# Changing a helical minibinder against an ESAT-6-like protein

The binder covers a long, mostly helical face of an ESAT-6-like protein from Bacillota. Aliphatic and aromatic side chains run the length of this surface, interspersed with polar and charged groups, and the 83-residue minibinder lays two helices along it.

Target sequence: MSIEGININLEEVRATAKTIKALNSQLATRLDDIKKEMNSLESTWQSQASSTIRTNFNKLESKFQECRKIIDSYGTFLETTVDSYTNAESSINSNASAFE

Starting binder: SSPSERLRRIADILLEIILKIEVIIDILDDLKDIVKKQGDGSDDEELGDMFKEIVSALDDVKEELKDLKKPLKKFRKQIEEAL

The predicted pose of the binder on its target:
Amino acid sequence: MSIEGININLEEVRATAKTIKALNSQLATRLDDIKKEMNSLESTWQSQASSTIRTNFNKLESKFQECRKIIDSYGTFLETTVDSYTNAESSINSNASAFE
Amino acid sequence: SSPSERLRRIADILLEIILKIEVIIDILDDLKDIVKKQGDGSDDEELGDMFKEIVSALDDVKEELKDLKKPLKKFRKQIEEAL
């Protein structure tokens, strides 16, 4: 219930934003792995089933990439929100008793 | 690799993605709880507004992830039906 408590919560927000962005990048890598498997599948299995699967994958990929962009934007928002507060506190140039 | 082996790998990777999304949602819920339990209920209006914005952003990310899980599960089911 103190300035230290507020700073700990802000550090947790910043850490989570970094984690979200890192996990978001890992999700992209795994989707790319599926894309590679899809390409290989189609080179060895040419059928209406594989064509339908490719079509549905393309729709999923589009939605997936849209979601990733949104998540990355929120990660950035969380980081900049915390940074803006932290910078404002530094600009006040306060020392040991900056906050009650 | 045979088509069946590739389909199985695709289904396995889809499951990994779905499970990772669930972990991310749990992380977001944990942070939301922390931010909502903010200390002595500071009377600082600017801090209160900032924390409200953070909670809203966490909820928005969670909803996007939940909305992504649905087509992922549907595609995985389609892959499994082709096995």
């Amino acid at each position: 219930m103190s300035i230290e408590g507020i700073n700990i919560n802000l550090e947790e927000v910043r850490a989570t934003a970094k984690t979200i962005k890192a996990l978001n990048s890992q999700l992209a890598t795994r989707l790319d792995d599926i894309k590679k498997e899809m390409n290989s599948l189609e080179s060895t299995w040419q059928s209406q089933a594989s064509s339908t699967i490719r079509t549905n994958f393309n729709k999923l990929e589009s939605k997936f990439q849209e979601c990733r962009k949104i998540i990355d934007s929120y990660g950035t928002f969380l980081e900049t929100t915390v940074d803006s507060y932290t910078n404002a506190e530094s600009s006040i140039n306060s020392n040991a008793s900056a906050f009650e | 690799s045979s088509p069946s082996e590739r389909l199985r790998r695709i289904a396995d990777i889809l499951l990994e993605i779905i499970l990772k999304i669930e972990v991310i949602i749990d992380i977001l819920d944990d942070l939301k709880d922390i931010v909502k339990k903010q200390g002595d209920g500071s009377d600082d209006e600017e801090l209160g507004d900032m924390f409200k914005e953070i909670v809203s952003a966490l909820d928005d990310v969670k909803e996007e992830l939940k909305d992504l899980k649905k087509p992922l599960k549907k595609f995985r089911k389609q892959i499994e039906e082709a096995l």

All structures and outcomes here come from computation rather than experiment. Each mutant is built on and compared with the working design, the best binder up to that point.

## L47K, D60R and D67F

On the binder's second helix, L47 contacts target I6 and Y85, D60 hydrogen-bonds to target Y74, and D67 grazes target K63. The triple mutant is predicted to keep about the same affinity.

K47 loses target I6 and R60 loses the hydrogen bond, while F67 meets target K63 and C67. Gains and losses may cancel, and the starting binder stays.

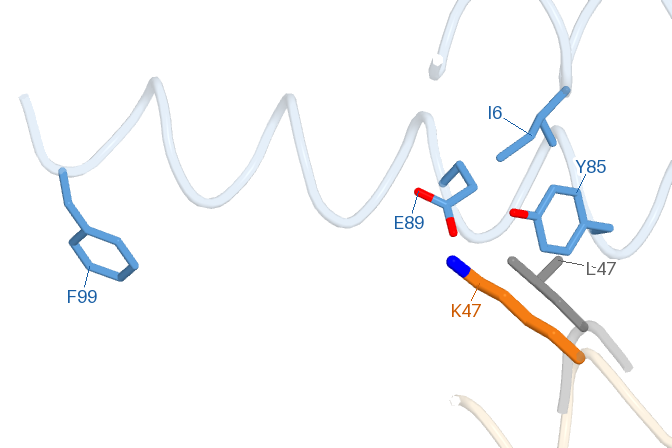
L47K beside target I6, Y85, E89 and F99, with the old side chain gray, the new one orange and target residues blue. Dashes in these pictures mark polar contacts in a single prediction; the discussion ignores those that don't recur across predictions.

## D67R

Arginine replaces binder D67, which only brushes target K63. In the modelled complex, this mutant binds about as favorably as the working design.

R67 finds no lasting partner, suggesting that charge matters little here. The change is dropped.

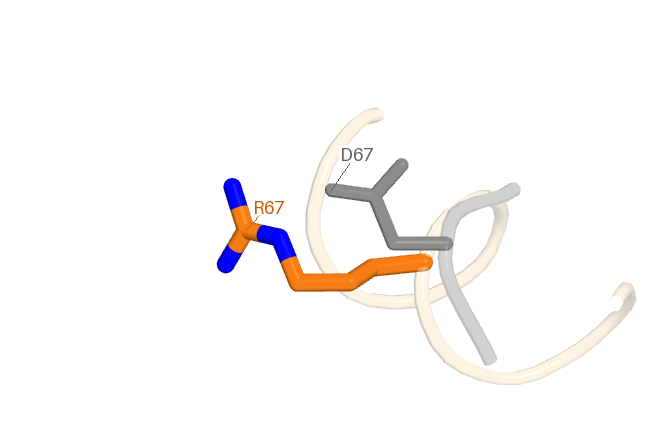
D67R, with no target residue near enough to draw.

## R6E

R6, on the binder's first helix, forms a salt bridge with target E37 and lies against target S40 and L41. Introducing R6E brings a predicted decline in binding.

E6 makes no steady contact, and the binder sits differently. Repulsion from target E37 is a plausible cause, and arginine stays.

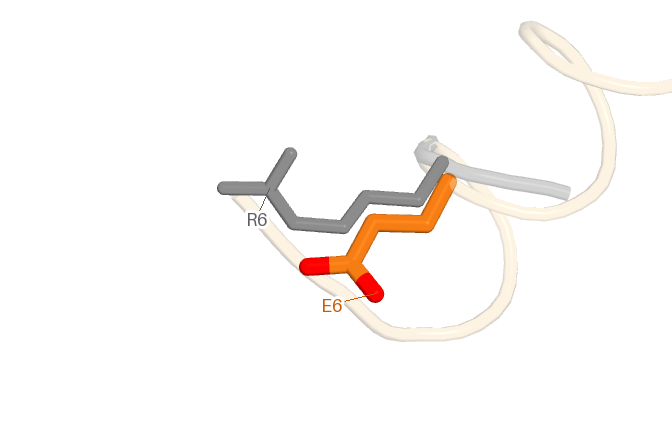
R6E, with the old binder overlaid on the new pose and no target residue near enough to draw.

## I13L

Binder I13, on the first helix, touches target R30, D33 and I34. With I13L in place, computed binding stays level.

Leucine loses target R30 but keeps the other two, so either isomer seems to fit. The change is set aside.

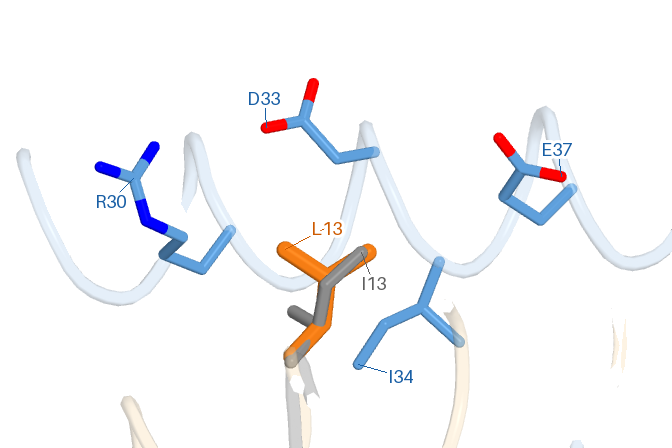
I13L among target R30, D33, I34 and E37.

## I34Q

Late in the first helix, the binder's own I34 skims target N9. I34Q yields a binder predicted to be tighter, and it becomes the working design.

Glutamine only brushes target N9 and E12, though its amide may suit these polar neighbors better than a hydrocarbon does. Elsewhere, binder F51, A57 and V61 gain target I6, L78 and I20, respectively, while other contacts lapse. The local contacts alone do not explain the gain.

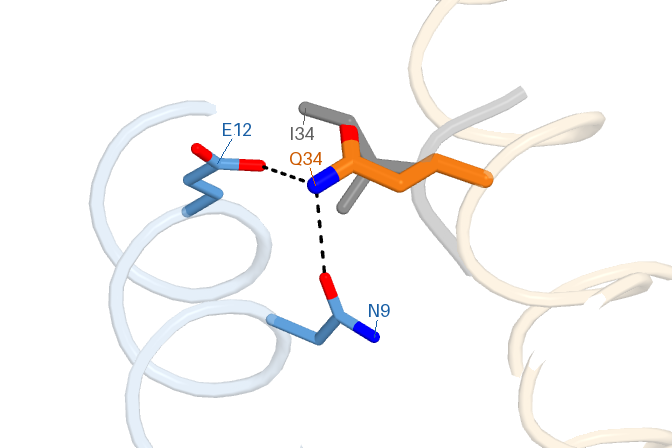
I34Q beside target N9 and E12.

## Q34F

Phenylalanine replaces binder Q34, in light contact with target N9 and E12. With Q34F, predicted binding weakens sharply.

The ring presses against both residues, but binder Q38 and F51 lose target I6, and binder A57 loses target L78. Nonpolar bulk at this polar patch probably disturbs the surrounding fit. Glutamine stays.

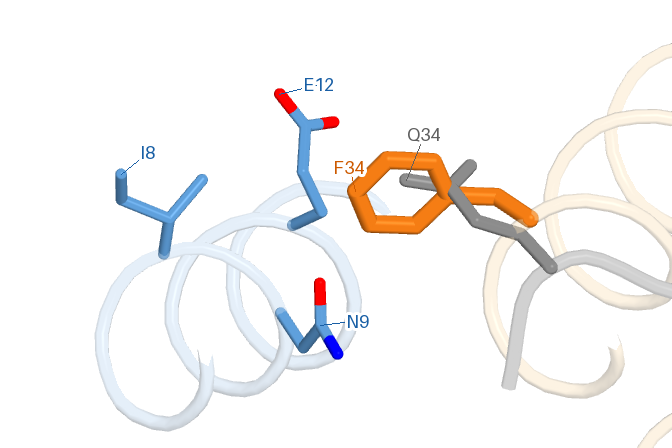
Q34F beside target I8, N9 and E12.

## R6F

Binder R6, still paired with target E37 and touching target S40 and L41, becomes phenylalanine. This mutant is expected to lose much of its affinity.

F6 reaches target S40, L41 and T44 but cannot form the salt bridge, and binder L7 loses target W45. The rigid ring may unsettle this end of the helix, and it is not kept.

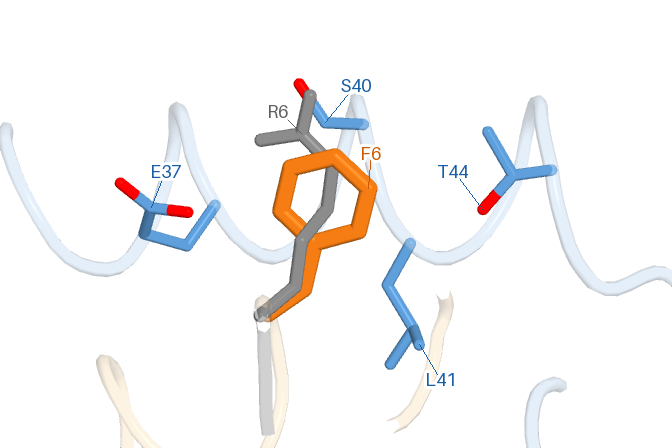
R6F near target E37, S40, L41 and T44.

## I13L, K20I and A57G

On the binder's first helix, I13 touches target R30, D33 and I34, and K20 hydrogen-bonds to target Q26. On the second, A57 rests against target Y74, F77 and L78. In the modelled complex, the mutant binds more favorably, and all three changes enter the working design.

L13 again loses target R30, while binder I20 spreads across target L23, Q26, L27 and R30. G57 scarcely reaches target Y74. Broader hydrophobic contact at position 20 and extra room at 57 are both plausible contributors. I13L alone made little difference earlier, but neither of its companions is isolated.

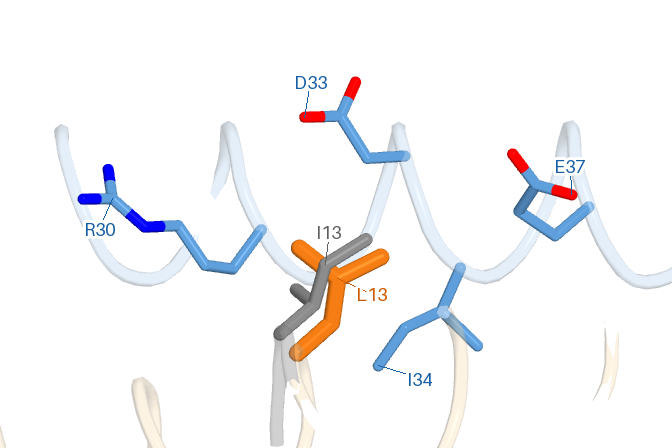
I13L, one of the combined changes, with target R30, D33, I34 and E37.

## G57L, L65V and L68S

Along the binder's second helix, G57 grazes target Y74, L65 contacts target C67 and I71, and L68 contacts target K63, F64 and C67. Introducing these changes brings a large decline in predicted binding, and they are discarded.

L57 meets target Y74, F77 and L78, while V65 loses target C67 and S68 loses target K63. The hydrogen bond between the binder's I54 backbone and target Y74 also disappears. Crowding at 57 and thinner hydrophobic cover at 65 and 68 could each contribute.

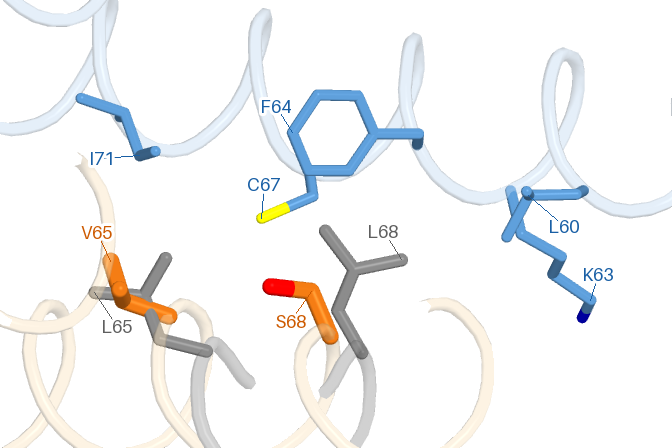
L68S and L65V facing target L60, K63, F64, C67 and I71.

## R6A

Alanine replaces binder R6, the partner of target E37, S40 and L41. With R6A in place, modelled binding stays level, and the working design stands.

A6 keeps only target L41, while binder P3 gains target T44 and binder I10 gains target I34. The salt bridge appears dispensable, so the earlier losses here more likely reflect what glutamate and phenylalanine add.

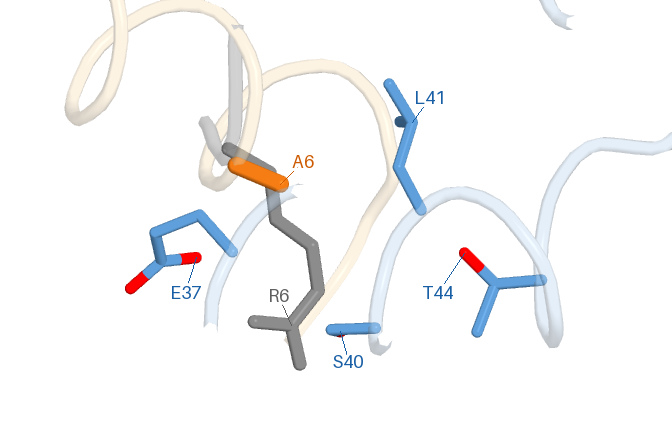
R6A near target E37, S40, L41 and T44.

## L14I, E16D and E64F

On the binder's first helix, L14 contacts target I34 and E16 pairs with target R30; on the second, E64 lies against target I70. The changes yield a binder predicted to be roughly equivalent, and are not adopted.

I14 barely reaches target I34, D16 preserves the salt bridge, and F64 still meets target I70. Largely unchanged partners probably account for the tie.

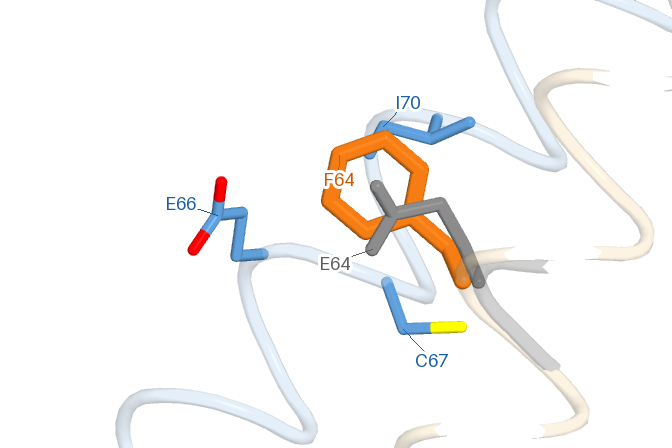
E64F beside target E66, C67 and I70.

## R6N

Asparagine takes the place of binder R6 against target E37, S40 and L41. With R6N, computed binding holds steady, and arginine is retained.

N6 hydrogen-bonds to target E37, S40 and the L41 backbone. A compact polar group apparently fits, although its hydrogen bonds bring no evident advantage.

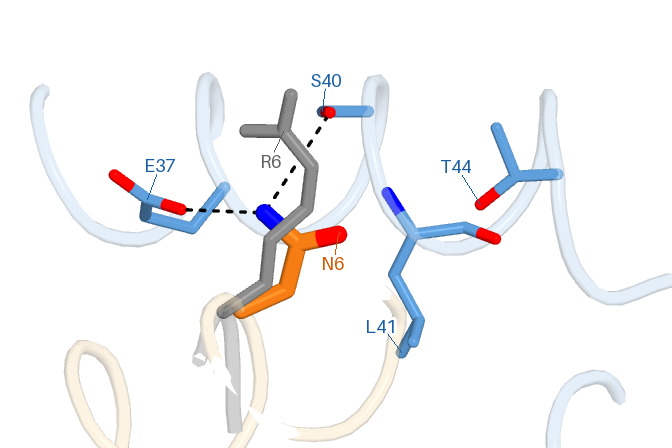
R6N near target E37, S40, L41 and T44.

## M50T, F51E and P71A

On the binder's second helix, M50 contacts target T81 and Y85, F51 skims target N9, and P71 touches target L60 and K63. The mutant is expected to keep about the same affinity and is not carried forward.

T50 hydrogen-bonds to target Y85, E51 reaches target I6 and hydrogen-bonds to the target's N7 backbone, and A71 only brushes target L60. The new bonds may be offset by losses, including those of binder D44 and L47 with target Y85.

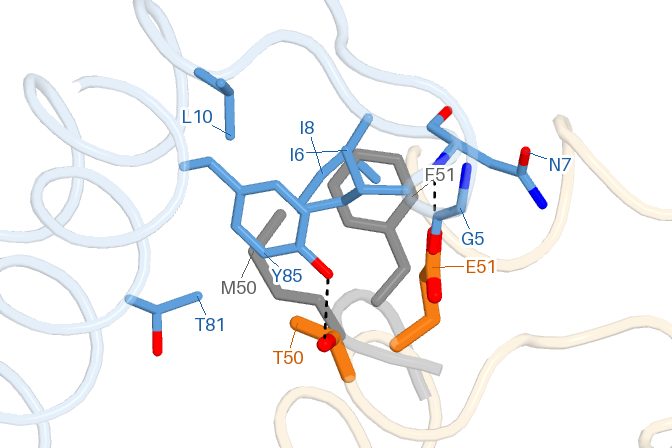
M50T and F51E with target G5, I6, N7, I8, L10, T81 and Y85.

## I24Y

Binder I24, midway along the first helix, rests on target L23. In the modelled complex, I24Y binds far less favorably.

Tyrosine contacts target T19 and L23 and hydrogen-bonds to target Q26. However, binder I20 loses target L23 and Q26, and binder I17 loses target L27. The large ring seems to displace its neighbors, and isoleucine stays.

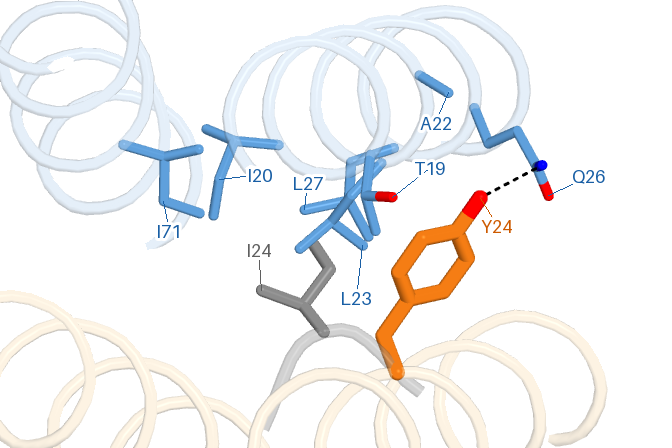
I24Y among target T19, I20, A22, L23, Q26, L27 and I71.

## G57L

Binder G57, which just grazes target Y74, now changes alone. Introducing G57L brings a steep predicted decline in binding, so glycine stays.

Leucine again meets target Y74, F77 and L78, while binder I20, L28 and D44 lose target Q26, Y74 and Y85, respectively. It probably wedges the helices away from their former fit. This change could by itself explain the loss in the earlier triple mutant that contained it.

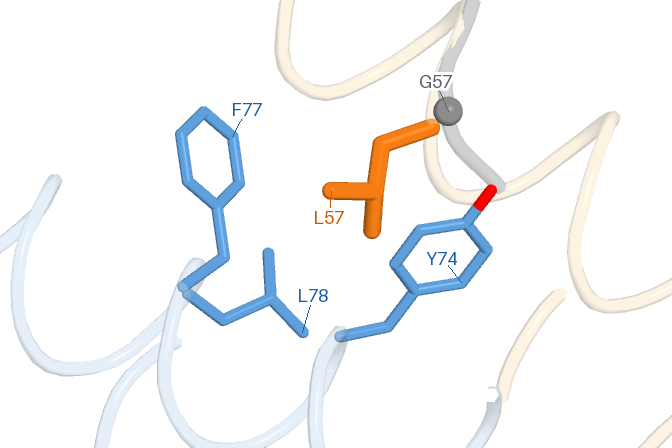
G57L against target Y74, F77 and L78.

## I54V

Binder I54, on the second helix, contacts target L78, and its backbone hydrogen-bonds to target Y74. With I54V in place, predicted binding stays level.

Valine preserves both interactions, suggesting that the extra carbon matters little. The working design is unchanged.

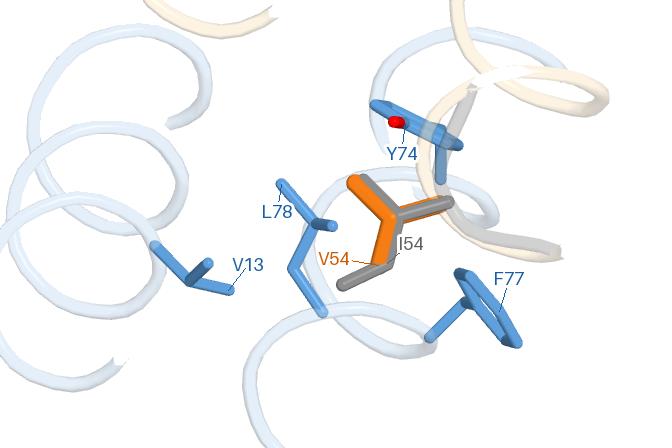
I54V with target V13, Y74, F77 and L78.

## The final design and what the target wants

The best design overall carries I13L, K20I, I34Q and A57G. It is predicted to bind far better than the starting binder, with a confidently modelled interface.

Final binder: SSPSERLRRIADLLLEIILIIEVIIDILDDLKDQVKKQGDGSDDEELGDMFKEIVSGLDDVKEELKDLKKPLKKFRKQIEEAL

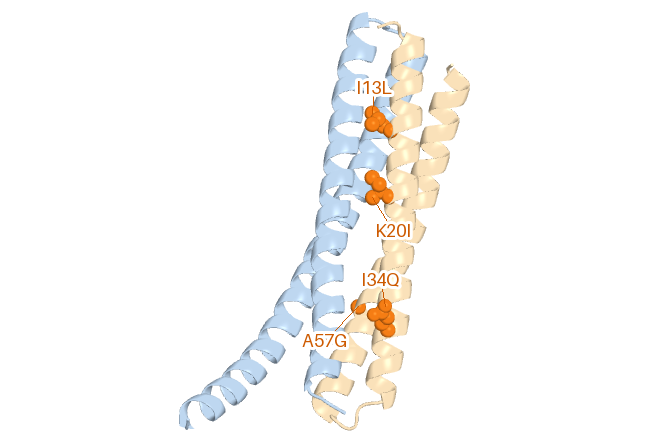
The final complex, with the target pale blue, the binder pale orange and the changed side chains as orange spheres.

The predictions favor a long hydrophobic seam. Binder L7, I10, L13, I17, I20, I24 and L31 carry it on the first helix, and I54, L58, V61, L65, L68 and F75 on the second. Binder R9 and E16 add salt bridges to target E37 and R30. Conservative changes at binder positions 13 and 54 are tolerated.

They also favor polar glutamine at binder position 34 and, as a combination, isoleucine at 20 with glycine at 57, opposite target Y74. Binder position 6 accepts arginine, alanine or asparagine.

The predictions disfavor glutamate or phenylalanine at binder position 6, tyrosine at 24, phenylalanine at 34 and leucine at 57. Each of the bulky replacements gains contacts of its own while other binder residues lose theirs, so a side chain is best judged by its effect on the whole interface.